# A minibinder against a Chytridiomycetes ADF-H domain-containing protein

Target, an ADF-H domain-containing protein from Chytridiomycetes: MIYMLKHSRKAKSNAALILKIDIQSLTVIKDQFFDDAALADIAEELPDSTPRFLVVSYEMKHRDGRISYPLVGIYYNPTGSSTNNRMLYASTSSHLFQKADITGKVFDVTDPEELTDEWMIQKLEASLTRP

Starting binder: SDDNSFLDFEPGGASPGGSPEILQALREIFRSLARAAERAGEPRMAEAARQAVEVLERFQAGDASEESRRRFRRVTREIIEILRAQ

Structure prediction before any mutation:
């Protein structure tokens, strides 16, 4: 799944994978996959009270006209989540994103309305300028 | 195809025969969970997560006994029960 996001790009648009921890089995499973979605469409699918992990191949249009497709991890942790759920997801997130090879581009989101192109571009630009 | 949706990450299904990398990752996850639960005043979760670490350490040391496997299943079941109660 994540390998496919990294390597199977046909459309010039965002692709995204939403993952969850299945409580019944304590395993990370696919919640939903988008082959072509705006960030706002992805945000609409995020639940109000349960965390999620997101892996996004973001179509980034640079000011010089270049287009790139950085792979971004998002730890979505809404304020309505239970303490134990938040702790479980937080404890899992570093290994999940390390396995996906995106440790330098992992961002926290607590409100789906934060997930905008402006926010994403600002976060990506800041990550590139850090020592 | 096989770094796919589950990323070889099955805390409820961990076993002594699992890869050393998976066992190490699970141990680190449960250690982090135990510490977070202590800080948050969640003693039931903290204890269950600490017990998970203990069993995973036995798996890493080569303990393949059914007793240890049953203990891991009980601990993960306890964690699931805590999560469902919310």
């Amino acid at each position: 799944m994540i390998y496919m996001l990294k390597h199977s790009r046909k459309a010039k648009s965002n692709a995204a994978l939403i993952l969850k921890i299945d409580i019944q089995s304590l395993t990370v499973i696919k919640d939903q996959f988008f082959d072509d979605a705006a960030l706002a469409d992805i945000a609409e699918e995020l639940p109000d009270s349960t965390p999620r992990f997101l892996v996004v191949s973001y179509e980034m249009k640079h000011r010089d006209g270049r287009i790139s497709y950085p792979l971004v991890g998002i730890y979505y942790n809404p304020t309505g989540s239970s303490t134990n759920n938040r702790m479980l997801y937080a404890s899992t997130s570093s290994h999940l994103f390390q396995k996906a090879d995106i440790t330098g581009k992992v961002f926290d989101v607590t409100d789906p309305e934060e997930l905008t192109d402006e926010w994403m571009i600002q976060k990506l630009e800041a990550s590139l300028t850090r020592p | 195809s096989d770094d796919n949706s589950f990323l070889d990450f099955e805390p409820g299904g961990a076993s002594p025969g699992g890869s050393p990398e998976i066992l190490q990752a699970l141990r680190e996850i449960f250690r982090s969970l135990a510490r977070a639960a202590e800080r948050a005043g969640e003693p039931r979760m903290a204890e269950a997560a600490r017990q998970a670490v203990e069993v995973l350490e036995r798996f890493q040391a080569g303990d393949a006994s059914e007793e240890s496997r049953r203990r891991f299943r009980r601990v993960t079941r306890e964690i699931i029960e805590i999560l469902r109660a919310q």

All structures and binding effects described here are predicted by computation, and none is a laboratory measurement.

## The N-terminal loop and the face around target Ser91

In round 1, variant I29Q/E42L behaves, in prediction, as a severely compromised binder. Binder Ile29, on helix 1, lies against target Ser91 and His95, while Glu42, in the following loop, hydrogen-bonds to target Asn84 and touches Met87. The mutations make a greasy contact polar and a polar one greasy. No reliable pose emerges, so we cannot apportion the blame.

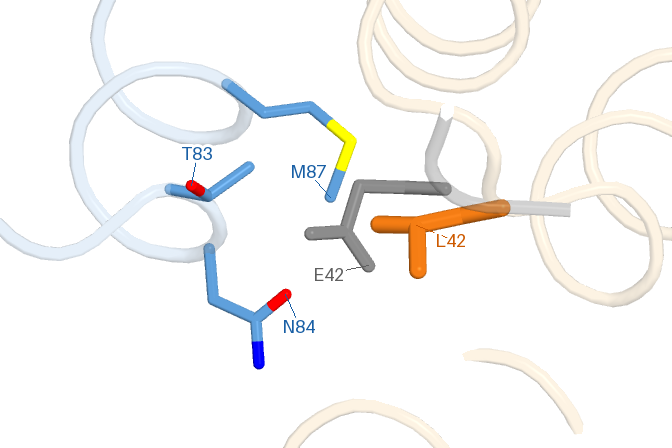
E42L near target Thr83, Asn84 and Met87, with the old side chain gray, the new one orange and target residues blue. In every panel, a dashed line is a polar contact in that particular model; the text goes by what most predictions agree on, which may be fewer bonds.

F6L, in round 2, seems not to matter for predicted binding. In the binder's N-terminal loop, Phe6 rests on target Val28, whereas leucine settles on Ile2, Leu96 and Ala100. One hydrophobic perch apparently serves as well as another. We keep the starting design.

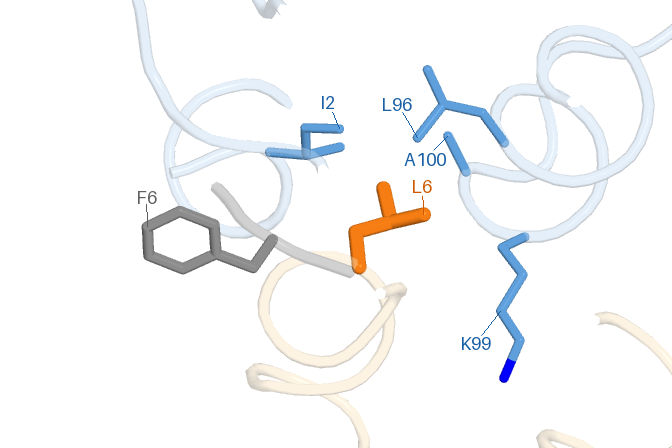
F6L with target Ile2, Leu96, Lys99 and Ala100, the old binder overlaid on the new pose.

Round 3 brings F6M/P11R, and predicted binding holds. Methionine also moves to target Ile2 and Leu96, and reaches Lys99. Arg11 gives up the proline's contact with target Leu26, while binder Leu7 picks up target Thr92 and binder Ile82 picks up Asn84. The loop seems to have several comparable arrangements, and neither mutation is kept.

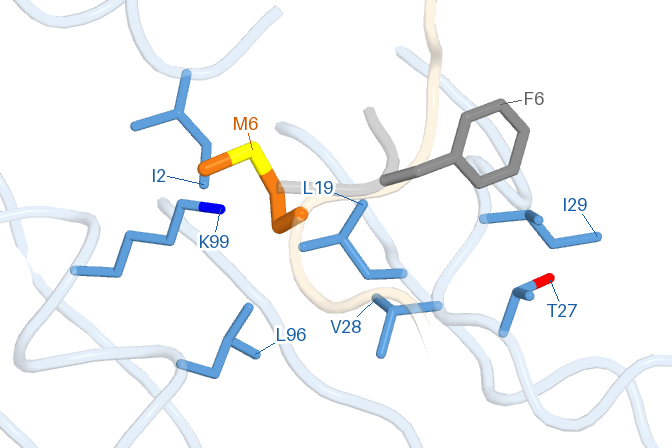
F6M among target residues including Ile2, Val28, Leu96 and Lys99.

In round 4, predicted binding by the A36Q variant resembles that of the running best. Glutamine preserves this helix 1 position's contact with target Met87 and adds a hydrogen bond to Ser91. The bond may only repay the cost of taking the amide out of water. Alanine stays.

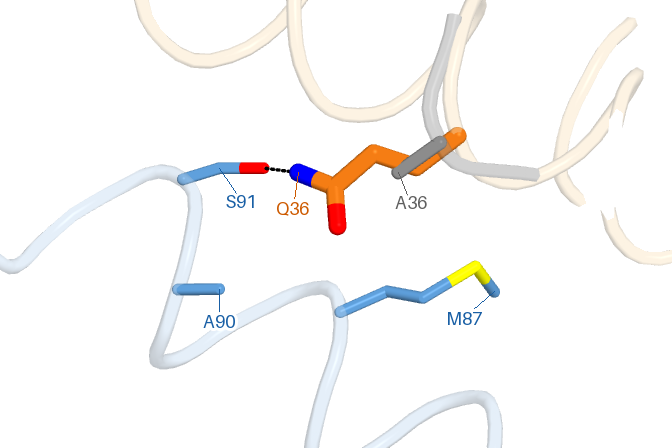
A36Q beside target Met87, Ala90 and Ser91.

The A25G/L83H variant of round 5 is predicted to bind far less tightly than the running best. Binder Ala25 sits against target His95, and Leu83, on helix 3, nestles among target Ile23, Asn84 and Leu88. Glycine could loosen helix 1, and histidine brings a polar ring into a largely greasy niche. Either might explain why no dependable pose is found.

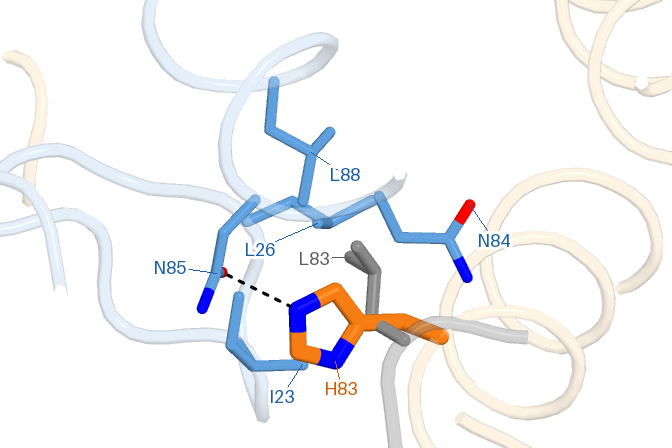
L83H with target Ile23, Leu26, Asn84, Asn85 and Leu88.

In round 6, the binder with D8W/I29Q is expected to underperform the running best. Trp8 trades the aspartate's salt bridge to target Lys99 for packing on Thr92 and His95 and a backbone hydrogen bond with Val28. Gln29 only grazes target Ser91 and Thr92, and binder Ser32 and Leu33 lose their hydrogen bonds to Ser91. Both variants carrying I29Q have fared badly, which suggests a need for hydrophobic packing here, though neither isolates it.

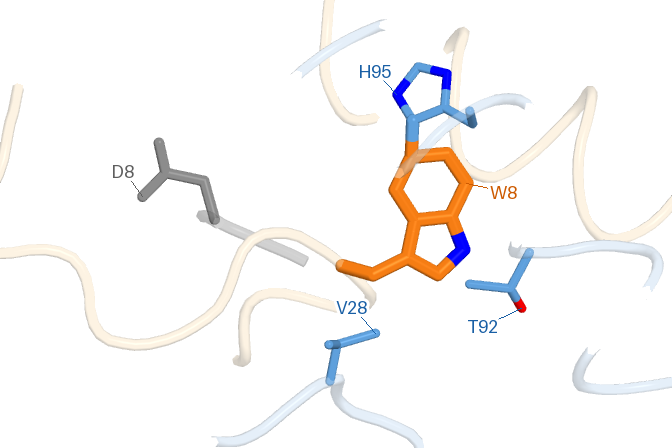
D8W with target Val28, Thr92 and His95, the old binder overlaid on the new pose.

In round 7, variant E10H/E42H is modelled as a much weaker binder. His10 hardly reaches target Thr27, which the glutamate lay against, and His42 keeps Met87 but lets go of Asn84. Binder Asp3 gains a hold on target Met1, but helix 1 loses its hydrogen bonds to Ser91 and its contact with Leu88. Glu42 may help seat that helix, although its partner mutation clouds the inference.

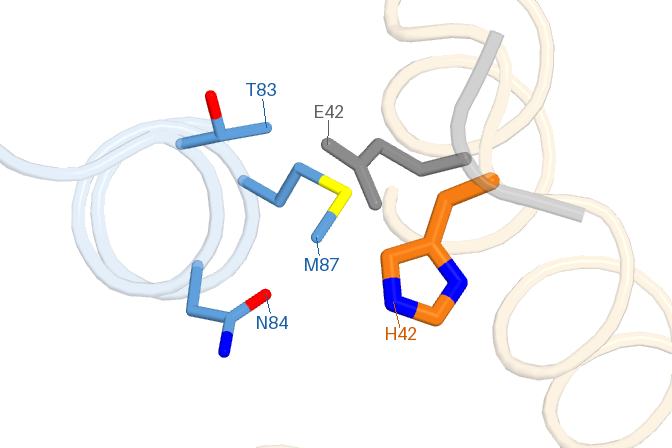
E42H near target Thr83, Asn84 and Met87.

## Helix 3 and the loop around target Leu26

E10R/I80S, in round 8, seems to help predicted binding. Arg10 lies on target Thr27 much as glutamate did. On helix 3, Ile80 touched target Leu26, whereas serine packs on Ile23 and hydrogen-bonds to its backbone. Nearby, binder Ile82 gains target Asn84 and Leu83 gains Asn85. A small hydroxyl may let this helix settle closer to the target, though the arginine could share the credit. This becomes the running best.

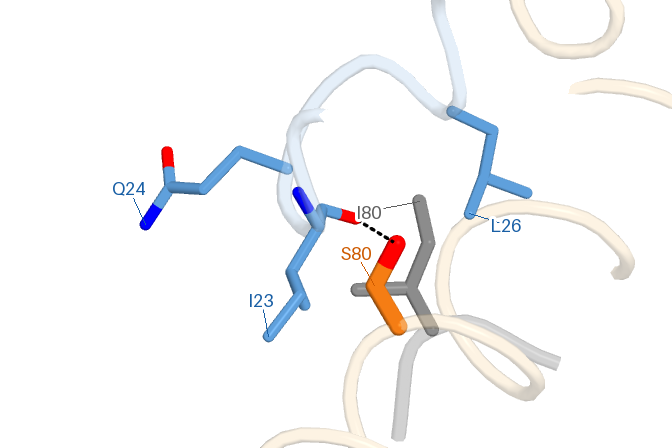
I80S beside target Ile23, Gln24 and Leu26.

Round 9 tests D3N/F9L, and predicted binding improves. Binder residue 3 makes no lasting contact in either form. Phe9 lay on target Thr92, while leucine packs on Leu26 and pairs with its backbone. Binder Phe6 gains a backbone hydrogen bond to target Val28 and packing on Val28 and Ile29, although Arg10 leaves target Thr27 and binder Thr76 leaves Leu26. The loop plausibly fits better along this target strand, but F9L is not tested alone. Both mutations are carried forward.

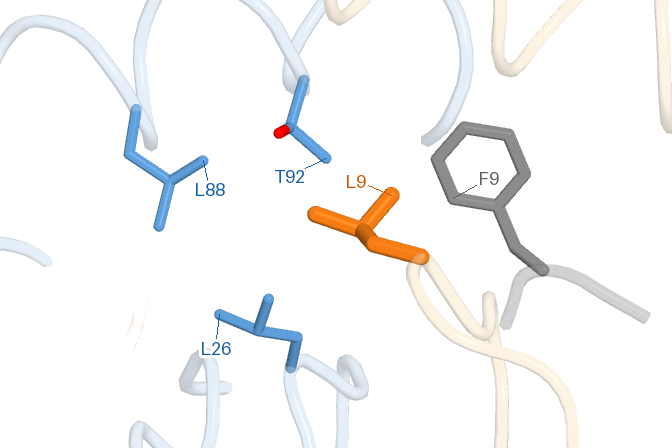
F9L with target Leu26, Leu88 and Thr92, the old binder overlaid on the new pose.

In round 10, predicted binding by the L9F/R10E variant trails that of the running best. With both starting residues restored, Phe9 merely brushes target Ser25 and Thr27, and the pairing with Leu26 disappears. Glu10 lacks the hydrogen bond that arginine has been making to the backbone of target Gln24, and binder Phe6 loses its backbone bond to Val28. This supports keeping Leu9 and Arg10 without telling us which matters more.

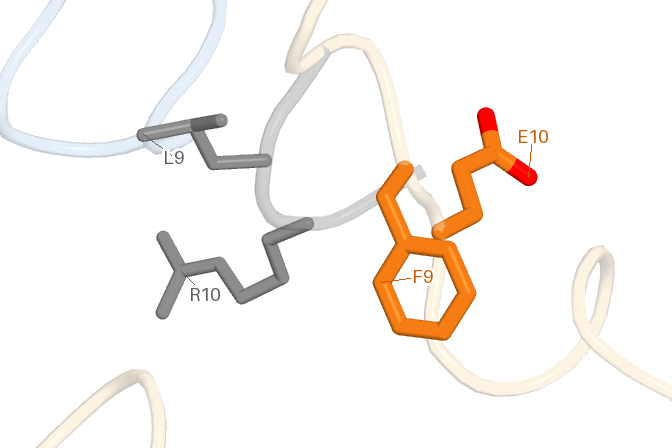
L9F/R10E, with the old binder overlaid on the new pose and no target residue close enough to draw.

The P11L variant of round 11 is predicted to bind more tightly than the running best. Neither proline nor leucine holds a steady target contact in this setting, and binder Phe6 actually loses its backbone bond to target Val28. The contacts do not explain the gain, though removing proline may free the loop's backbone. Leu11 joins the running best.

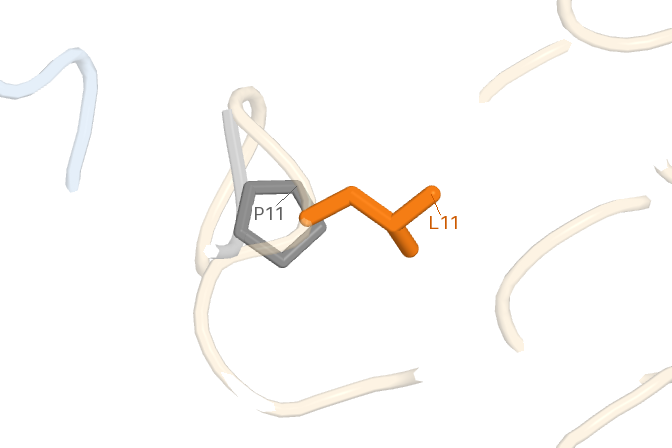
P11L, with no target residue close enough to draw.

## The patch around target Ile2 and the flanks of helix 1

In round 12, the binder with F6N/I79W is expected to fall far short of the running best. Binder Phe6 now covers target Ile2, Leu19 and Val28, and Ile79, on helix 3, rests on target Leu26. Asparagine is a poor match for that greasy patch, and tryptophan may be too bulky for the isoleucine's place. There is no credible pose to help separate the two.

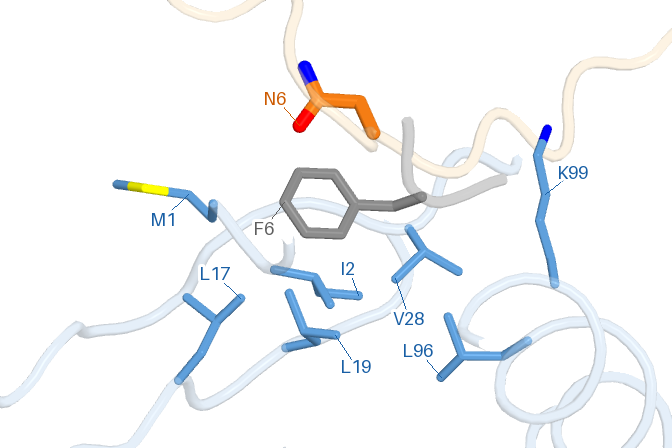
F6N among target residues including Ile2, Leu17, Leu19 and Val28.

In round 13, variant L26I/S32D is predicted to be equivalent to the running best, and is set aside. Binder residue 26 has no steady target contact either way. Asp32 still touches target Ser91 but drops the serine's hydrogen bond, and the backbone bond from binder Leu33 goes too. These bonds may be dispensable, or offset by the return of Phe6's backbone bond to target Val28.

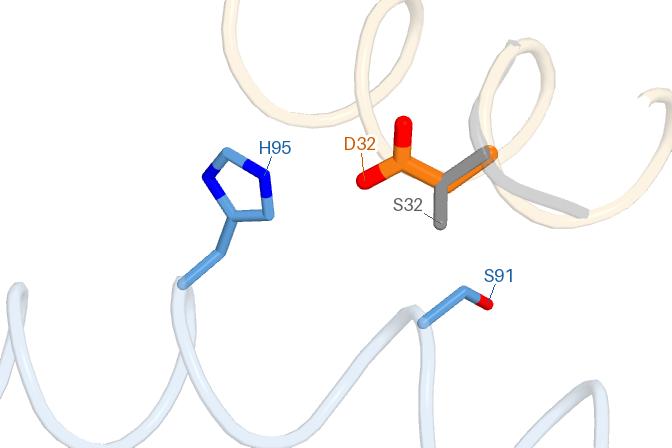
S32D beside target Ser91 and His95.

N4E/G13Q, in round 14, appears to make no difference to predicted binding. Neither original loop residue holds on to the target. Glu4 hydrogen-bonds to the backbone of target Met1, Gln13 skims Ser25 and Thr27, and binder Phe6 exchanges target Val28 for Lys99. Such peripheral contacts probably add little, and we keep neither mutation.

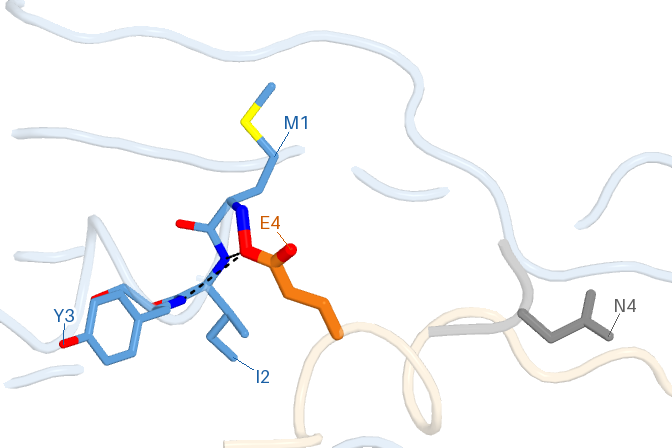
N4E with target Met1, Ile2 and Tyr3, the old binder overlaid on the new pose.

With L9V/E28R in round 15, predicted binding holds. Binder Leu9 by now only grazes target Leu26 and Thr92, whereas valine pairs with the backbone of Val28 and packs on Val28, His95 and Leu96. On helix 1, however, Arg28 abandons the glutamate's hydrogen bond and packing with target His95. Gain and loss may cancel, and the running best stands.

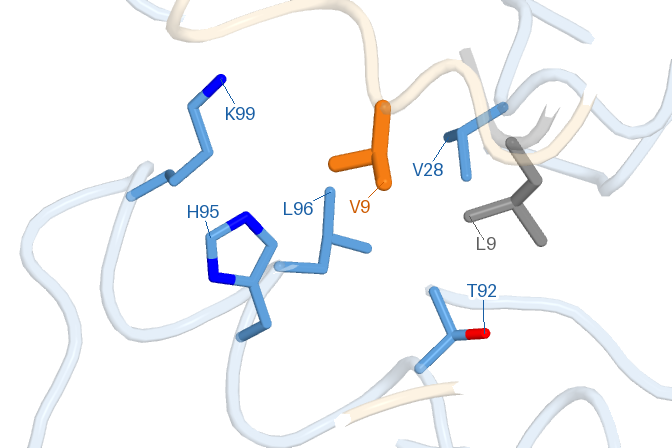
L9V with target Val28, Thr92, His95, Leu96 and Lys99, the old binder overlaid on the new pose.

In round 16, predicted binding by the L33F/A36H variant falls behind that of the running best. Both helix 1 positions keep their partners: target Met87, Leu88 and Ser91 for residue 33, and Met87 for residue 36. Only binder Phe6's contact with target Val28 is lost, as has happened before without penalty, so the contacts explain little. Two rings may crowd Met87, even though glutamine at 36 was tolerated.

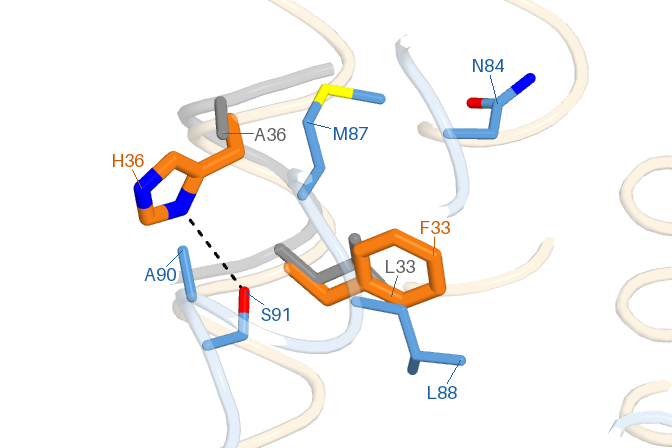
L33F/A36H with target Asn84, Met87, Leu88, Ala90 and Ser91.

The D8G/S19P variant of round 17 is predicted to bind about as tightly as the running best, and is not adopted. Neither loop position engages the target steadily, before or after. Binder Asp8 has already lost its early salt bridge to target Lys99, so there is presumably little to give up.

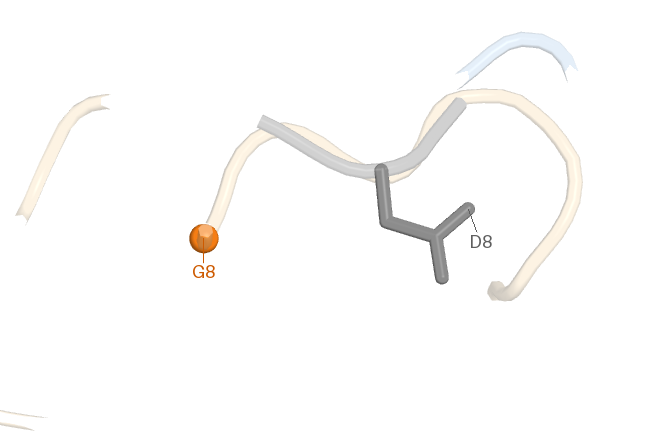
D8G, with the old binder overlaid on the new pose and no target residue close enough to draw.

## What this target wants

The best design overall comes from round 11 and carries D3N/F9L/E10R/P11L/I80S. It has a confidently modelled interface and is predicted to bind far better than the starting design.

Final binder: SDNNSFLDLRLGGASPGGSPEILQALREIFRSLARAAERAGEPRMAEAARQAVEVLERFQAGDASEESRRRFRRVTREISEILRAQ

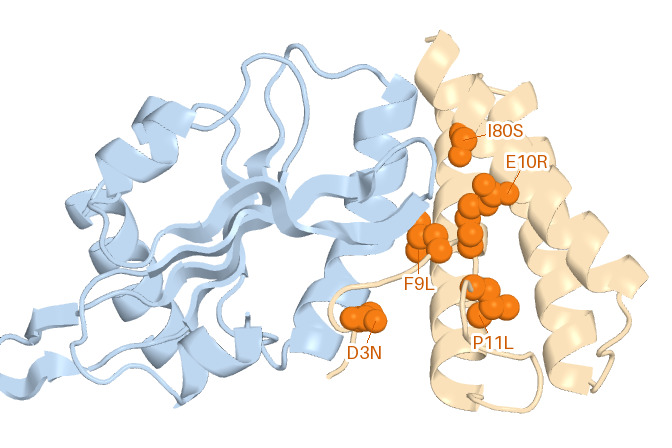
The final complex, with the target pale blue, the binder pale orange and side chains that differ from the start as orange spheres.

The predictions favor a compact, mostly aliphatic face against the target helix bearing Met87, Leu88, Ser91 and His95. Binder Ile29 and Leu33 form its center, flanked by alanines at 25, 36 and 37. Glu42 and Met45 lie against target Asn84, and both variants replacing Glu42 fare very poorly. The hydrogen bonds from binder Glu28 and Ser32 look more negotiable.

On helix 3, they favor aliphatic residues at 79 and 83, against target Leu26 and the Ile23 and Leu88 niche respectively, and a serine at 80 that can reach the backbone of Ile23. In the binder's loop, position 6 suits a hydrophobic side chain, whether phenylalanine, leucine or methionine, near target Ile2 and Val28. Leu9, Arg10 and Leu11 are favored too, although they make no steady contacts in the final model.

The changes to avoid are polar residues at binder positions 6, 29 and 83, glycine at 25, and large rings at 33 and 36 or at 79. Each was tried only in a pair, so these warnings are inferences. Extra hydrogen bonds at the rim bring no predicted gain in these rounds.